Scientist: The target is a TfoX/Sxy family DNA transformation protein from Kaistia, possibly a single domain of it: MSDRPIRLVPGIGPTTAGWLEAVDIRFESDLRRIGAVEAYWRLKHRDPDRVSLNALWCLYAVIEDIPMRAVDAESKSRLRAQLDSGNP

The starting nanobody, numbered sequentially rather than by an antibody scheme, is: QVQLQESGGGLEQPGGSLRLSCATSGVISGNFMLGWYRQAPGKQRELVATFFGRFGPLYADFVEGRFTISRDNAKNTVYLQMNGLRPEDTAVYYCHAIKFSEDDDGDDQYWGQGTQVTVSS

The two are predicted to dock like this:
Amino acid sequence: MSDRPIRLVPGIGPTTAGWLEAVDIRFESDLRRIGAVEAYWRLKHRDPDRVSLNALWCLYAVIEDIPMRAVDAESKSRLRAQLDSGNP
Amino acid sequence: QVQLQESGGGLEQPGGSLRLSCATSGVISGNFMLGWYRQAPGKQRELVATFFGRFGPLYADFVEGRFTISRDNAKNTVYLQMNGLRPEDTAVYYCHAIKFSEDDDGDDQYWGQGTQVTVSS
């Protein structure tokens, strides 16, 4: 009942909402369960030319309930480390 | 600079198998995403398989368990094992890398030349 559709989540614009819906992340709870890094990974692979790391910062900020501008360098470094394809 | 070179494509019968290889040069760890894409004539490129960090590989729905992505770090080579081939798998297959910038939100994309896979009835 209190689960917001992803389009209505503050910090998620229409383009990002459309991308998230296309990868079956339709509600705020879906995003919080999946996490920022996995959500970003799905978006990047679906639209690698348009999706940038800015989307990762956006998704992280939503999950952490902070403004996007408050995503600091330490958090960005930690998130980037999770994108390493080198050592499964 | 990252350079990617695919090999292992060819002509196969439905139900057959092929193993694609992507030789990589340069740094392929850290801020990279690696994977395979394909492009059939008249269609847009689409993701086939990618590594997803320590969570394991991610595959497109159409793969349906038939393909396996793997790598050999000692050889700097990424593989795509393709089993149960169908005519619909006919496409040019590309190795793809995304290197993320350390200083900003940017990234660079690198594509191989592609290797043709043809599955004829």

Where does it sit?

Colleague: Against the target's helical stretch around W41, K44 and H45, reaching across to L53, W57 and the tail from R80 onward. All three CDRs and some framework residues take part. Every structure here is computed, and each verdict on binding reflects a prediction about the interface rather than a measurement.

Scientist: Take the nanobody mutation F52L. In CDR2, F52 lies against target E38 and W41.

Colleague: That design is predicted to bind more weakly, so the start remains the working design. No reliable pose emerges. Leucine may fit this spot poorly, but there are no contacts to confirm it.

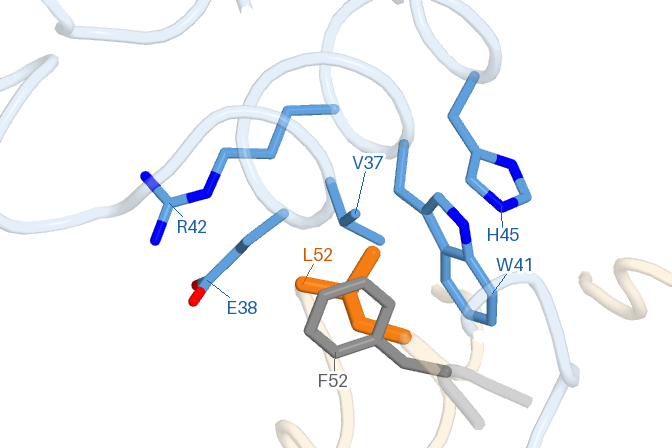
F52L near target E38 and W41, with the old side chain gray, the new one orange and target residues blue. Each close-up shows one of several predicted models, with close polar atoms joined by dashes; the discussion ignores those that don't recur across predictions.

Scientist: What about M33N, L34M and F52I together? In CDR1, M33 touches target W41, K44 and H45, and L34 contacts target S85, including through a backbone hydrogen bond. F52 is as before.

Colleague: The trio is predicted to bind more tightly and becomes the working design. N33 keeps only target W41, M34 just grazes S85, and I52 retains E38 and W41, so that position needs no ring. In CDR3, F100 gains target W41, and D105 a backbone hydrogen bond with target L53. CDR3 may be seating better, though no single mutation can take the credit.

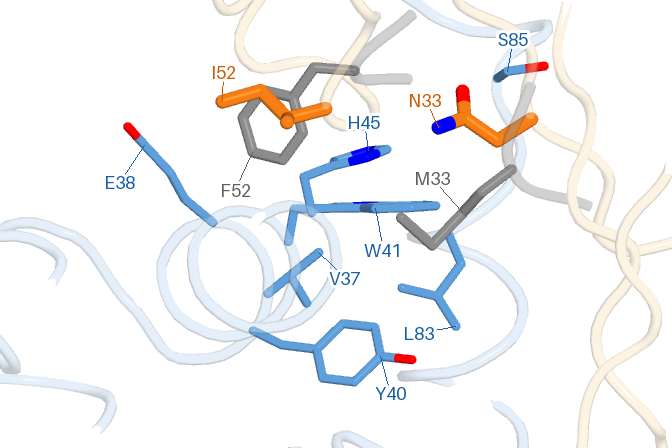
M33N and F52I, with target E38, W41 and H45.

Scientist: And R54K? This CDR2 arginine has no consistent contact with the target.

Colleague: It is predicted to be neutral and isn't kept. K54 makes a backbone hydrogen bond with target D84, and the nanobody's N33 bonds to the backbone of target L83. Neither seems to add much.

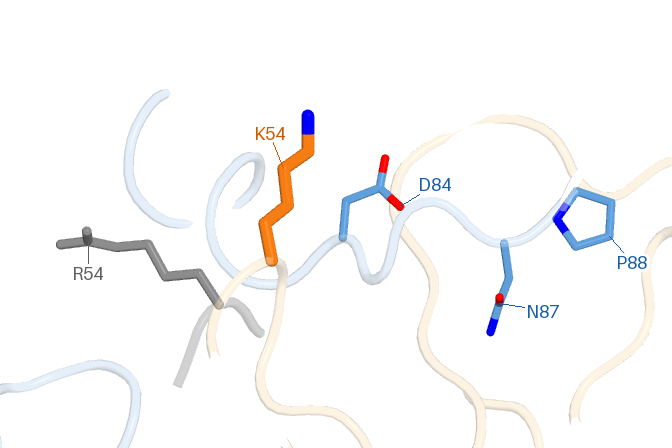
R54K, with target D84, N87 and P88.

Scientist: M34 only grazes target S85. What does M34N do?

Colleague: Predicted binding is about the same, so methionine stays. Asparagine also just brushes target S85, although the nanobody's F51 and R71 now reach that serine. The side chain at 34 probably contributes little directly.

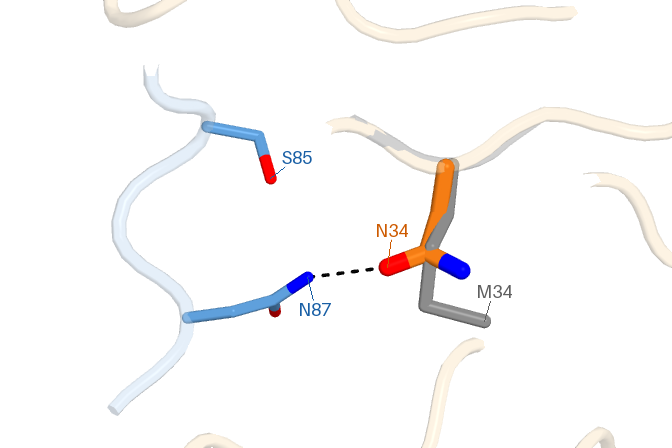
M34N, with target S85 and N87.

Scientist: Consider G53M in CDR2, where the glycine lightly touches target W41, Q82 and D84.

Colleague: The mutation is predicted to be deleterious and is dropped. The complex has no dependable pose. There may be no room for a long side chain, or the loop may need a backbone shape that glycine adopts easily.

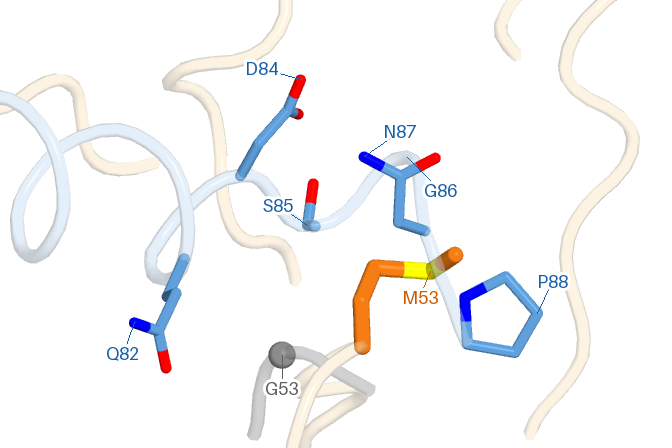
G53M laid onto the earlier design's pose, with target Q82, D84 and S85.

Scientist: In CDR3, S101 hydrogen-bonds through its backbone to target R80. How does S101Q fare?

Colleague: It comes out neutral in the prediction, and serine remains. Glutamine makes the same bond, which makes sense for a contact that doesn't use the side chain.

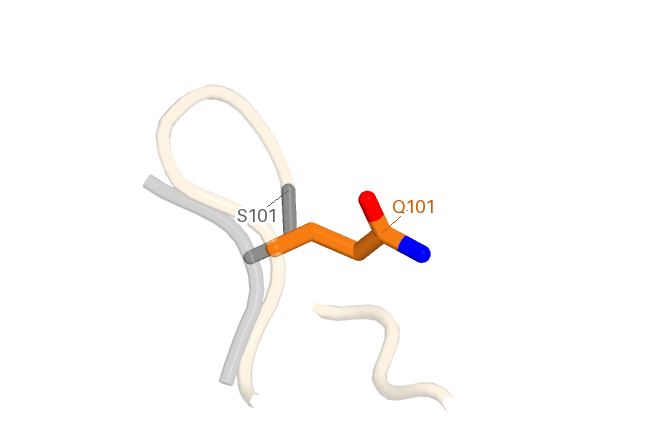
S101Q, with no target residue close enough to be drawn.

Scientist: What happens with N33F? N33 touches just target W41.

Colleague: The design is predicted to bind about as tightly as before and isn't adopted. The ring reaches target W41, L83, D84 and N87, while the nanobody's F51 meets target P88 and its F55 meets W41. Broader contact need not help, perhaps because a nonpolar ring covers the D84 carboxylate without offering it a partner.

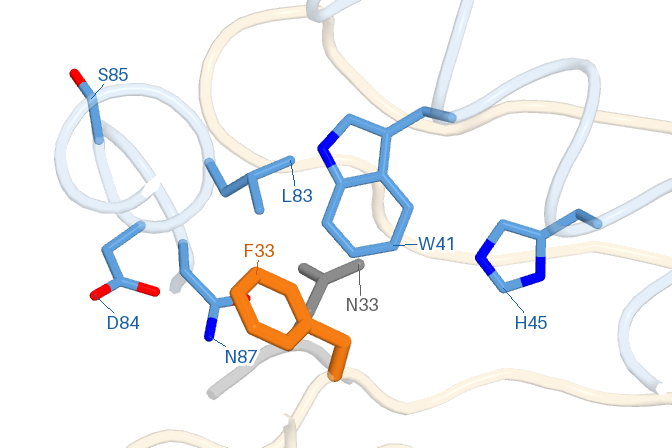
N33F, with target W41, L83, D84 and N87.

Scientist: And N33H, replacing that same asparagine beside target W41?

Colleague: This one is predicted to bind much more tightly and becomes the working design. Histidine lies against target W41, D84 and N87, and hydrogen-bonds to D84. The nanobody's F51 and F55 gain the same contacts as they do with phenylalanine, so the polar bond is the likely difference. Histidine supplies both a flat face for the tryptophan and a donor for the aspartate.

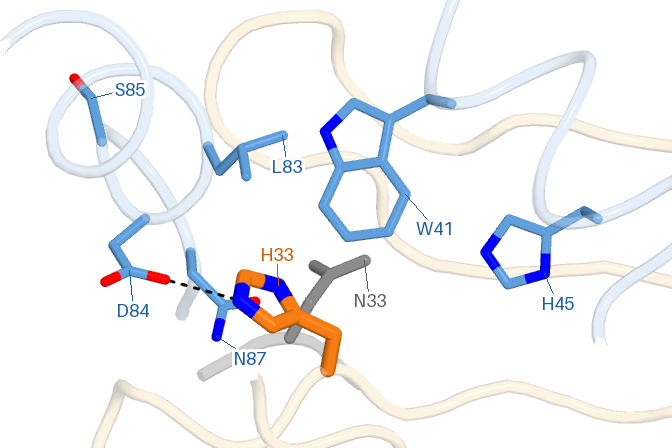
N33H, with target W41, D84 and N87.

Scientist: Now F32M, H33K and T50N. The backbone of F32 bonds to target N87, H33 has the contacts you just described, and T50 in CDR2 touches target H45.

Colleague: The combination is predicted to be strongly deleterious and is set aside, with no credible pose. Lysine could pair with an aspartate but lacks histidine's ring, which may matter. The other two mutations could be responsible as well.

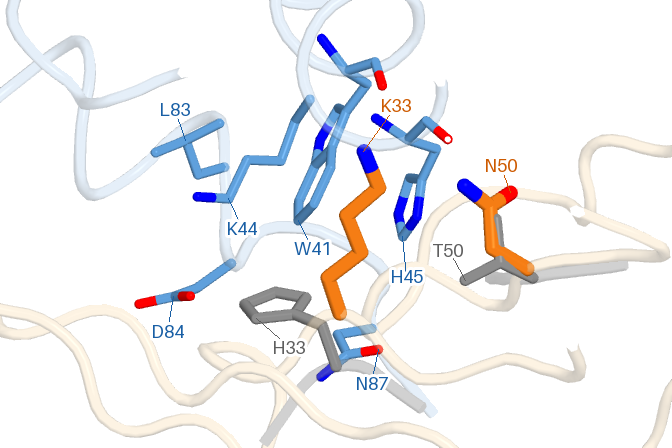
H33K and T50N laid onto the earlier design's pose, with target W41, H45 and D84.

Scientist: How about F32V, L58P and D105T? F32 has that bond to target N87, and L58 in CDR2 touches target R42. D105 sits against target L53 and W57, bonding to the L53 backbone and to W57.

Colleague: Together they are predicted to bind far more weakly, and none is kept. All three new residues lose steady contact with the target. The nanobody's Y37 also loses a hydrogen bond to target H45, and its R54 lets go of target S85. A few packing contacts appear around target W41 and H45, suggesting a shifted fit that can't be pinned on one mutation.

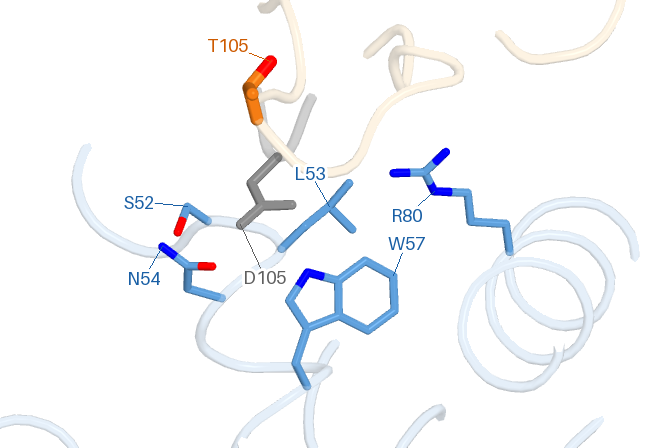
D105T, with target L53, W57 and R80.

Scientist: F100 sits among target Y40, W41, L53 and L83. What comes of F100S?

Colleague: Much weaker binding is predicted, so phenylalanine stays. No trustworthy pose is found. Those target residues form a hydrophobic pocket, which a small polar serine would presumably leave empty.

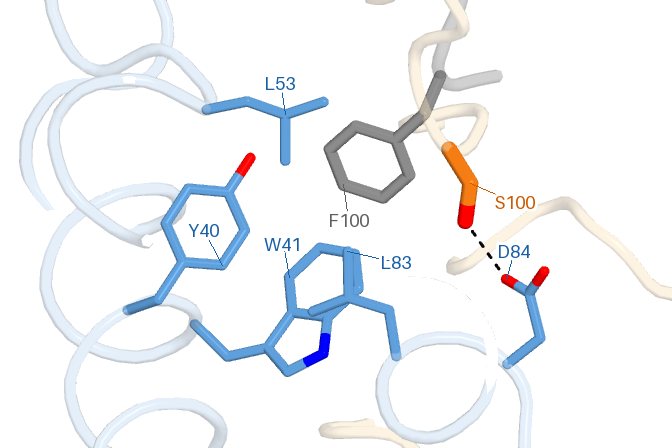
F100S, with target Y40, W41, L53 and L83.

Scientist: Take R54N, S101M and D105F. R54 now touches target S85 and shares a backbone bond with it, S101 bonds to target R80, and D105 holds target L53 and W57.

Colleague: That set is predicted to be highly deleterious and is discarded, without a settled pose. Positions 54 and 101 each tolerate another substitution, so I suspect D105F, which cannot accept a hydrogen bond from target W57. This design doesn't isolate it, though.

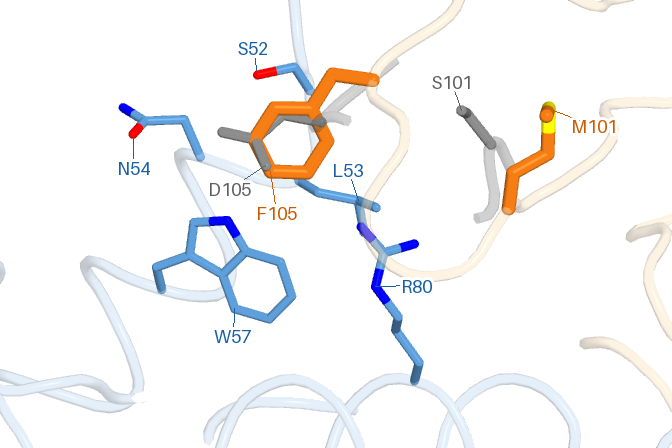
D105F and S101M laid onto the earlier design's pose, with target L53, W57 and R80.

Scientist: What of G30S in CDR1? The glycine's backbone bonds to target N87.

Colleague: It is predicted to be beneficial, and the working design takes it on. Serine makes the same backbone bond, so the contacts don't explain the gain. Being less flexible than glycine, it might steady the loop.

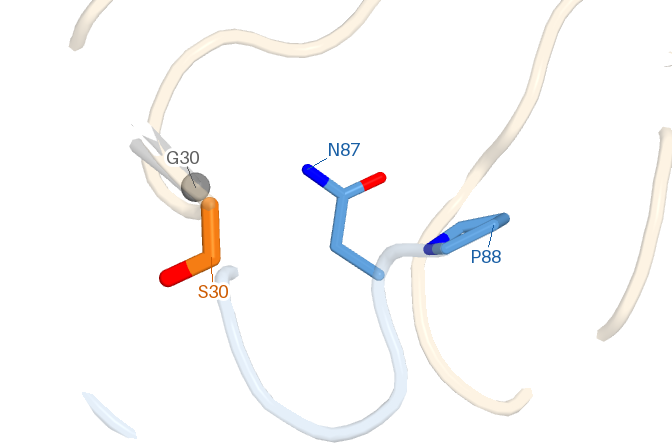
G30S, with target N87 and P88.

Scientist: And F55G, I98L and D103Y? F55 in CDR2 covers target V37, E38 and W41. In CDR3, I98 touches target K44, and D103 has no stable contact.

Colleague: The design is predicted to bind more weakly and isn't carried forward. G55 only skims target S85 and G86, L98 touches W41 as well as K44, and Y103 brushes R80. The nanobody's S30 and F32 lose their bonds to target N87, and H33 its packing against target D84. Removing the F55 ring may unsettle this side of the interface, although the mutations can't be separated.

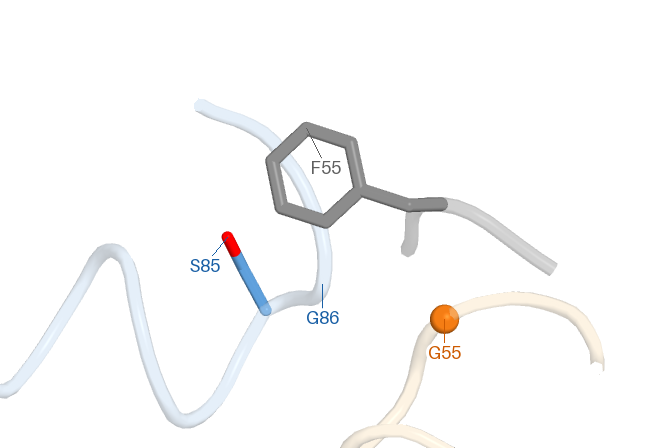
F55G with the old binder laid onto the new pose, beside target S85 and G86.

Scientist: R54 has its backbone bond with target S85. Does R54Q change anything?

Colleague: The prediction is essentially unchanged, and arginine stays. Glutamine keeps the bond and rests against target S85. As with lysine, the contact runs through the main chain, and the positive charge seems dispensable.

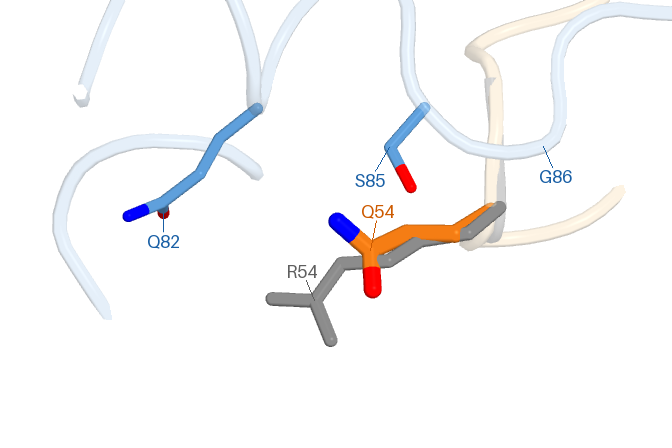
R54Q, with target Q82, S85 and G86.

Scientist: What about F51L, L58F and D107E? F51 in CDR2 touches target P88, L58 touches target R42, and D107 in CDR3 forms a salt bridge with target K44.

Colleague: They are predicted to weaken binding greatly and are left behind. E107 keeps the salt bridge, but L51 loses contact and F58 merely brushes target H45. The nanobody's D105 trades its backbone bond with target L53 for salt bridges to K76 and R80, and its Y37 loses a bond to target H45. The new charge pairs apparently can't make up for the disturbed fit, whichever mutation causes it.

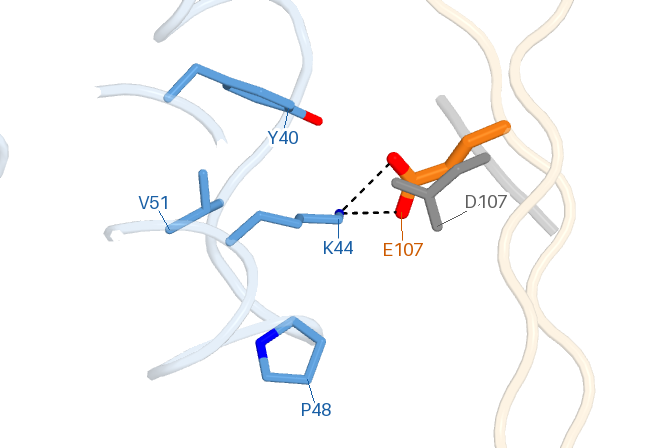
D107E, with target Y40, K44 and P48.

Scientist: Suppose D105W comes alone, replacing the aspartate that bonds to target L53 and W57.

Colleague: It is predicted to bind much more weakly, so aspartate remains. Tryptophan makes only glancing contact with target S52, L53 and N54, and both hydrogen bonds are gone. The nanobody's E102 and D103 take over from D104 in bonding to target R80, suggesting that the loop shifts. This spot seems to suit a compact, charged hydrogen-bond acceptor.

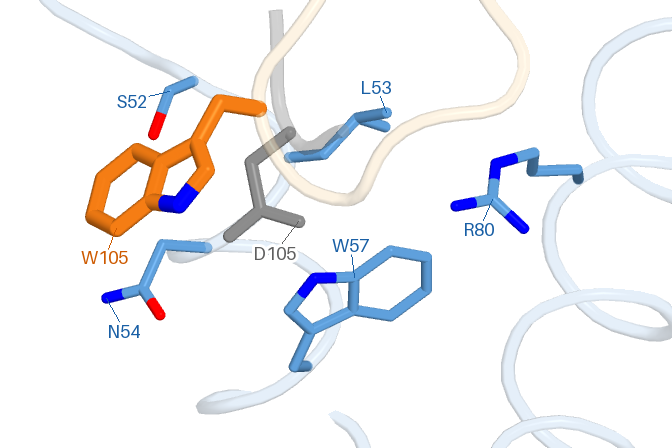
D105W, with target S52, L53, N54 and W57.

Scientist: And I98P, D105S and D107E? I98 and D107 both engage target K44, while D105 holds target L53 and W57.

Colleague: These are predicted to be severely deleterious and aren't kept. No convincing pose forms. Proline could distort the base of CDR3, and serine lacks the carboxylate at 105, but their effects can't be told apart from each other or from D107E.

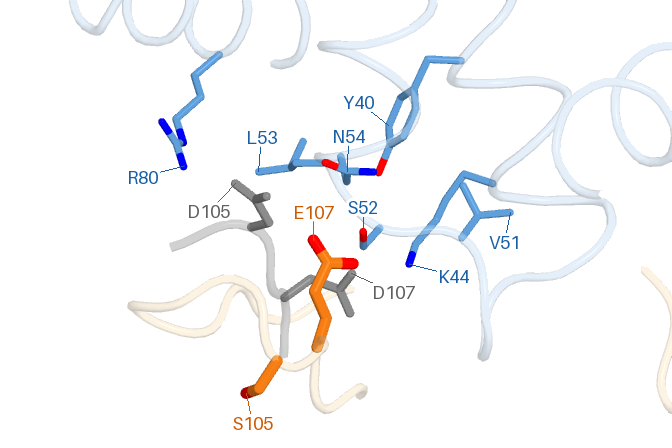
D105S and D107E laid onto the earlier design's pose, with target K44, L53 and R80.

Scientist: What does F100V do in the pocket of target Y40, W41, L53 and L83?

Colleague: Binding is predicted to be far weaker, and F100 stays. Valine touches target Y40, W41 and L53 but misses L83. The nanobody's H33 also leaves target D84 and N87 for H45. Taken with serine, this suggests that the pocket needs bulk as well as hydrophobicity.

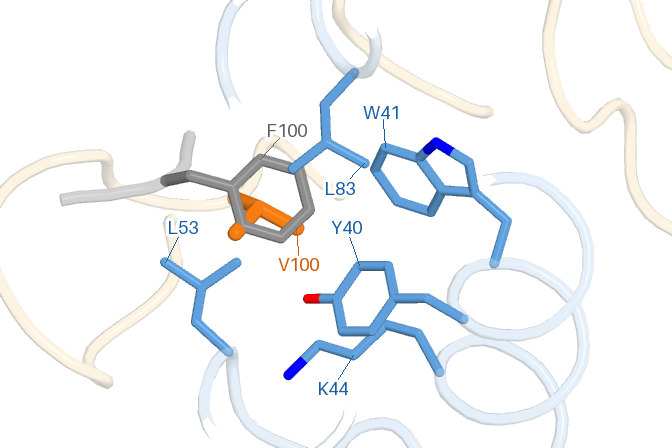
F100V, with target Y40, W41, L53 and L83.

Scientist: Which design comes out best overall?

Colleague: The one carrying G30S, M33H, L34M and F52I. It has a confidently modelled interface and is predicted to bind much more tightly than the start. Its sequence is: QVQLQESGGGLEQPGGSLRLSCATSGVISSNFHMGWYRQAPGKQRELVATFIGRFGPLYADFVEGRFTISRDNAKNTVYLQMNGLRPEDTAVYYCHAIKFSEDDDGDDQYWGQGTQVTVSS

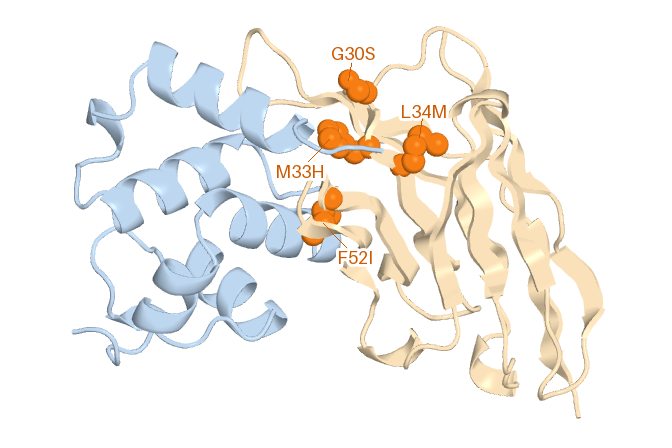
The whole final complex, with the target pale blue, the nanobody pale orange and side chains that differ from the start as orange spheres.

Scientist: So what does this target want from a binder?

Colleague: The predictions favor a large hydrophobic ring at nanobody position 100, filling the pocket of target Y40, W41, L53 and L83. At 33 they favor histidine, which lies against target W41 while bonding to D84, and at 105 aspartate, bonded to target W57 and the L53 backbone. Serine is preferred to glycine at 30, and glycine to methionine at 53.

Around that core, the nanobody's I52 and F55 cover target W41, its Y37 bonds to target H45, and its D107 and R45 pair with target K44 and D49, though their separate contributions are unknown. Positions 34, 54 and 101 tolerate some substitution. The predictions argue against shrinking 100, replacing the aspartate at 105, putting leucine at 52, or assuming that more contact helps when it leaves a polar group without a partner.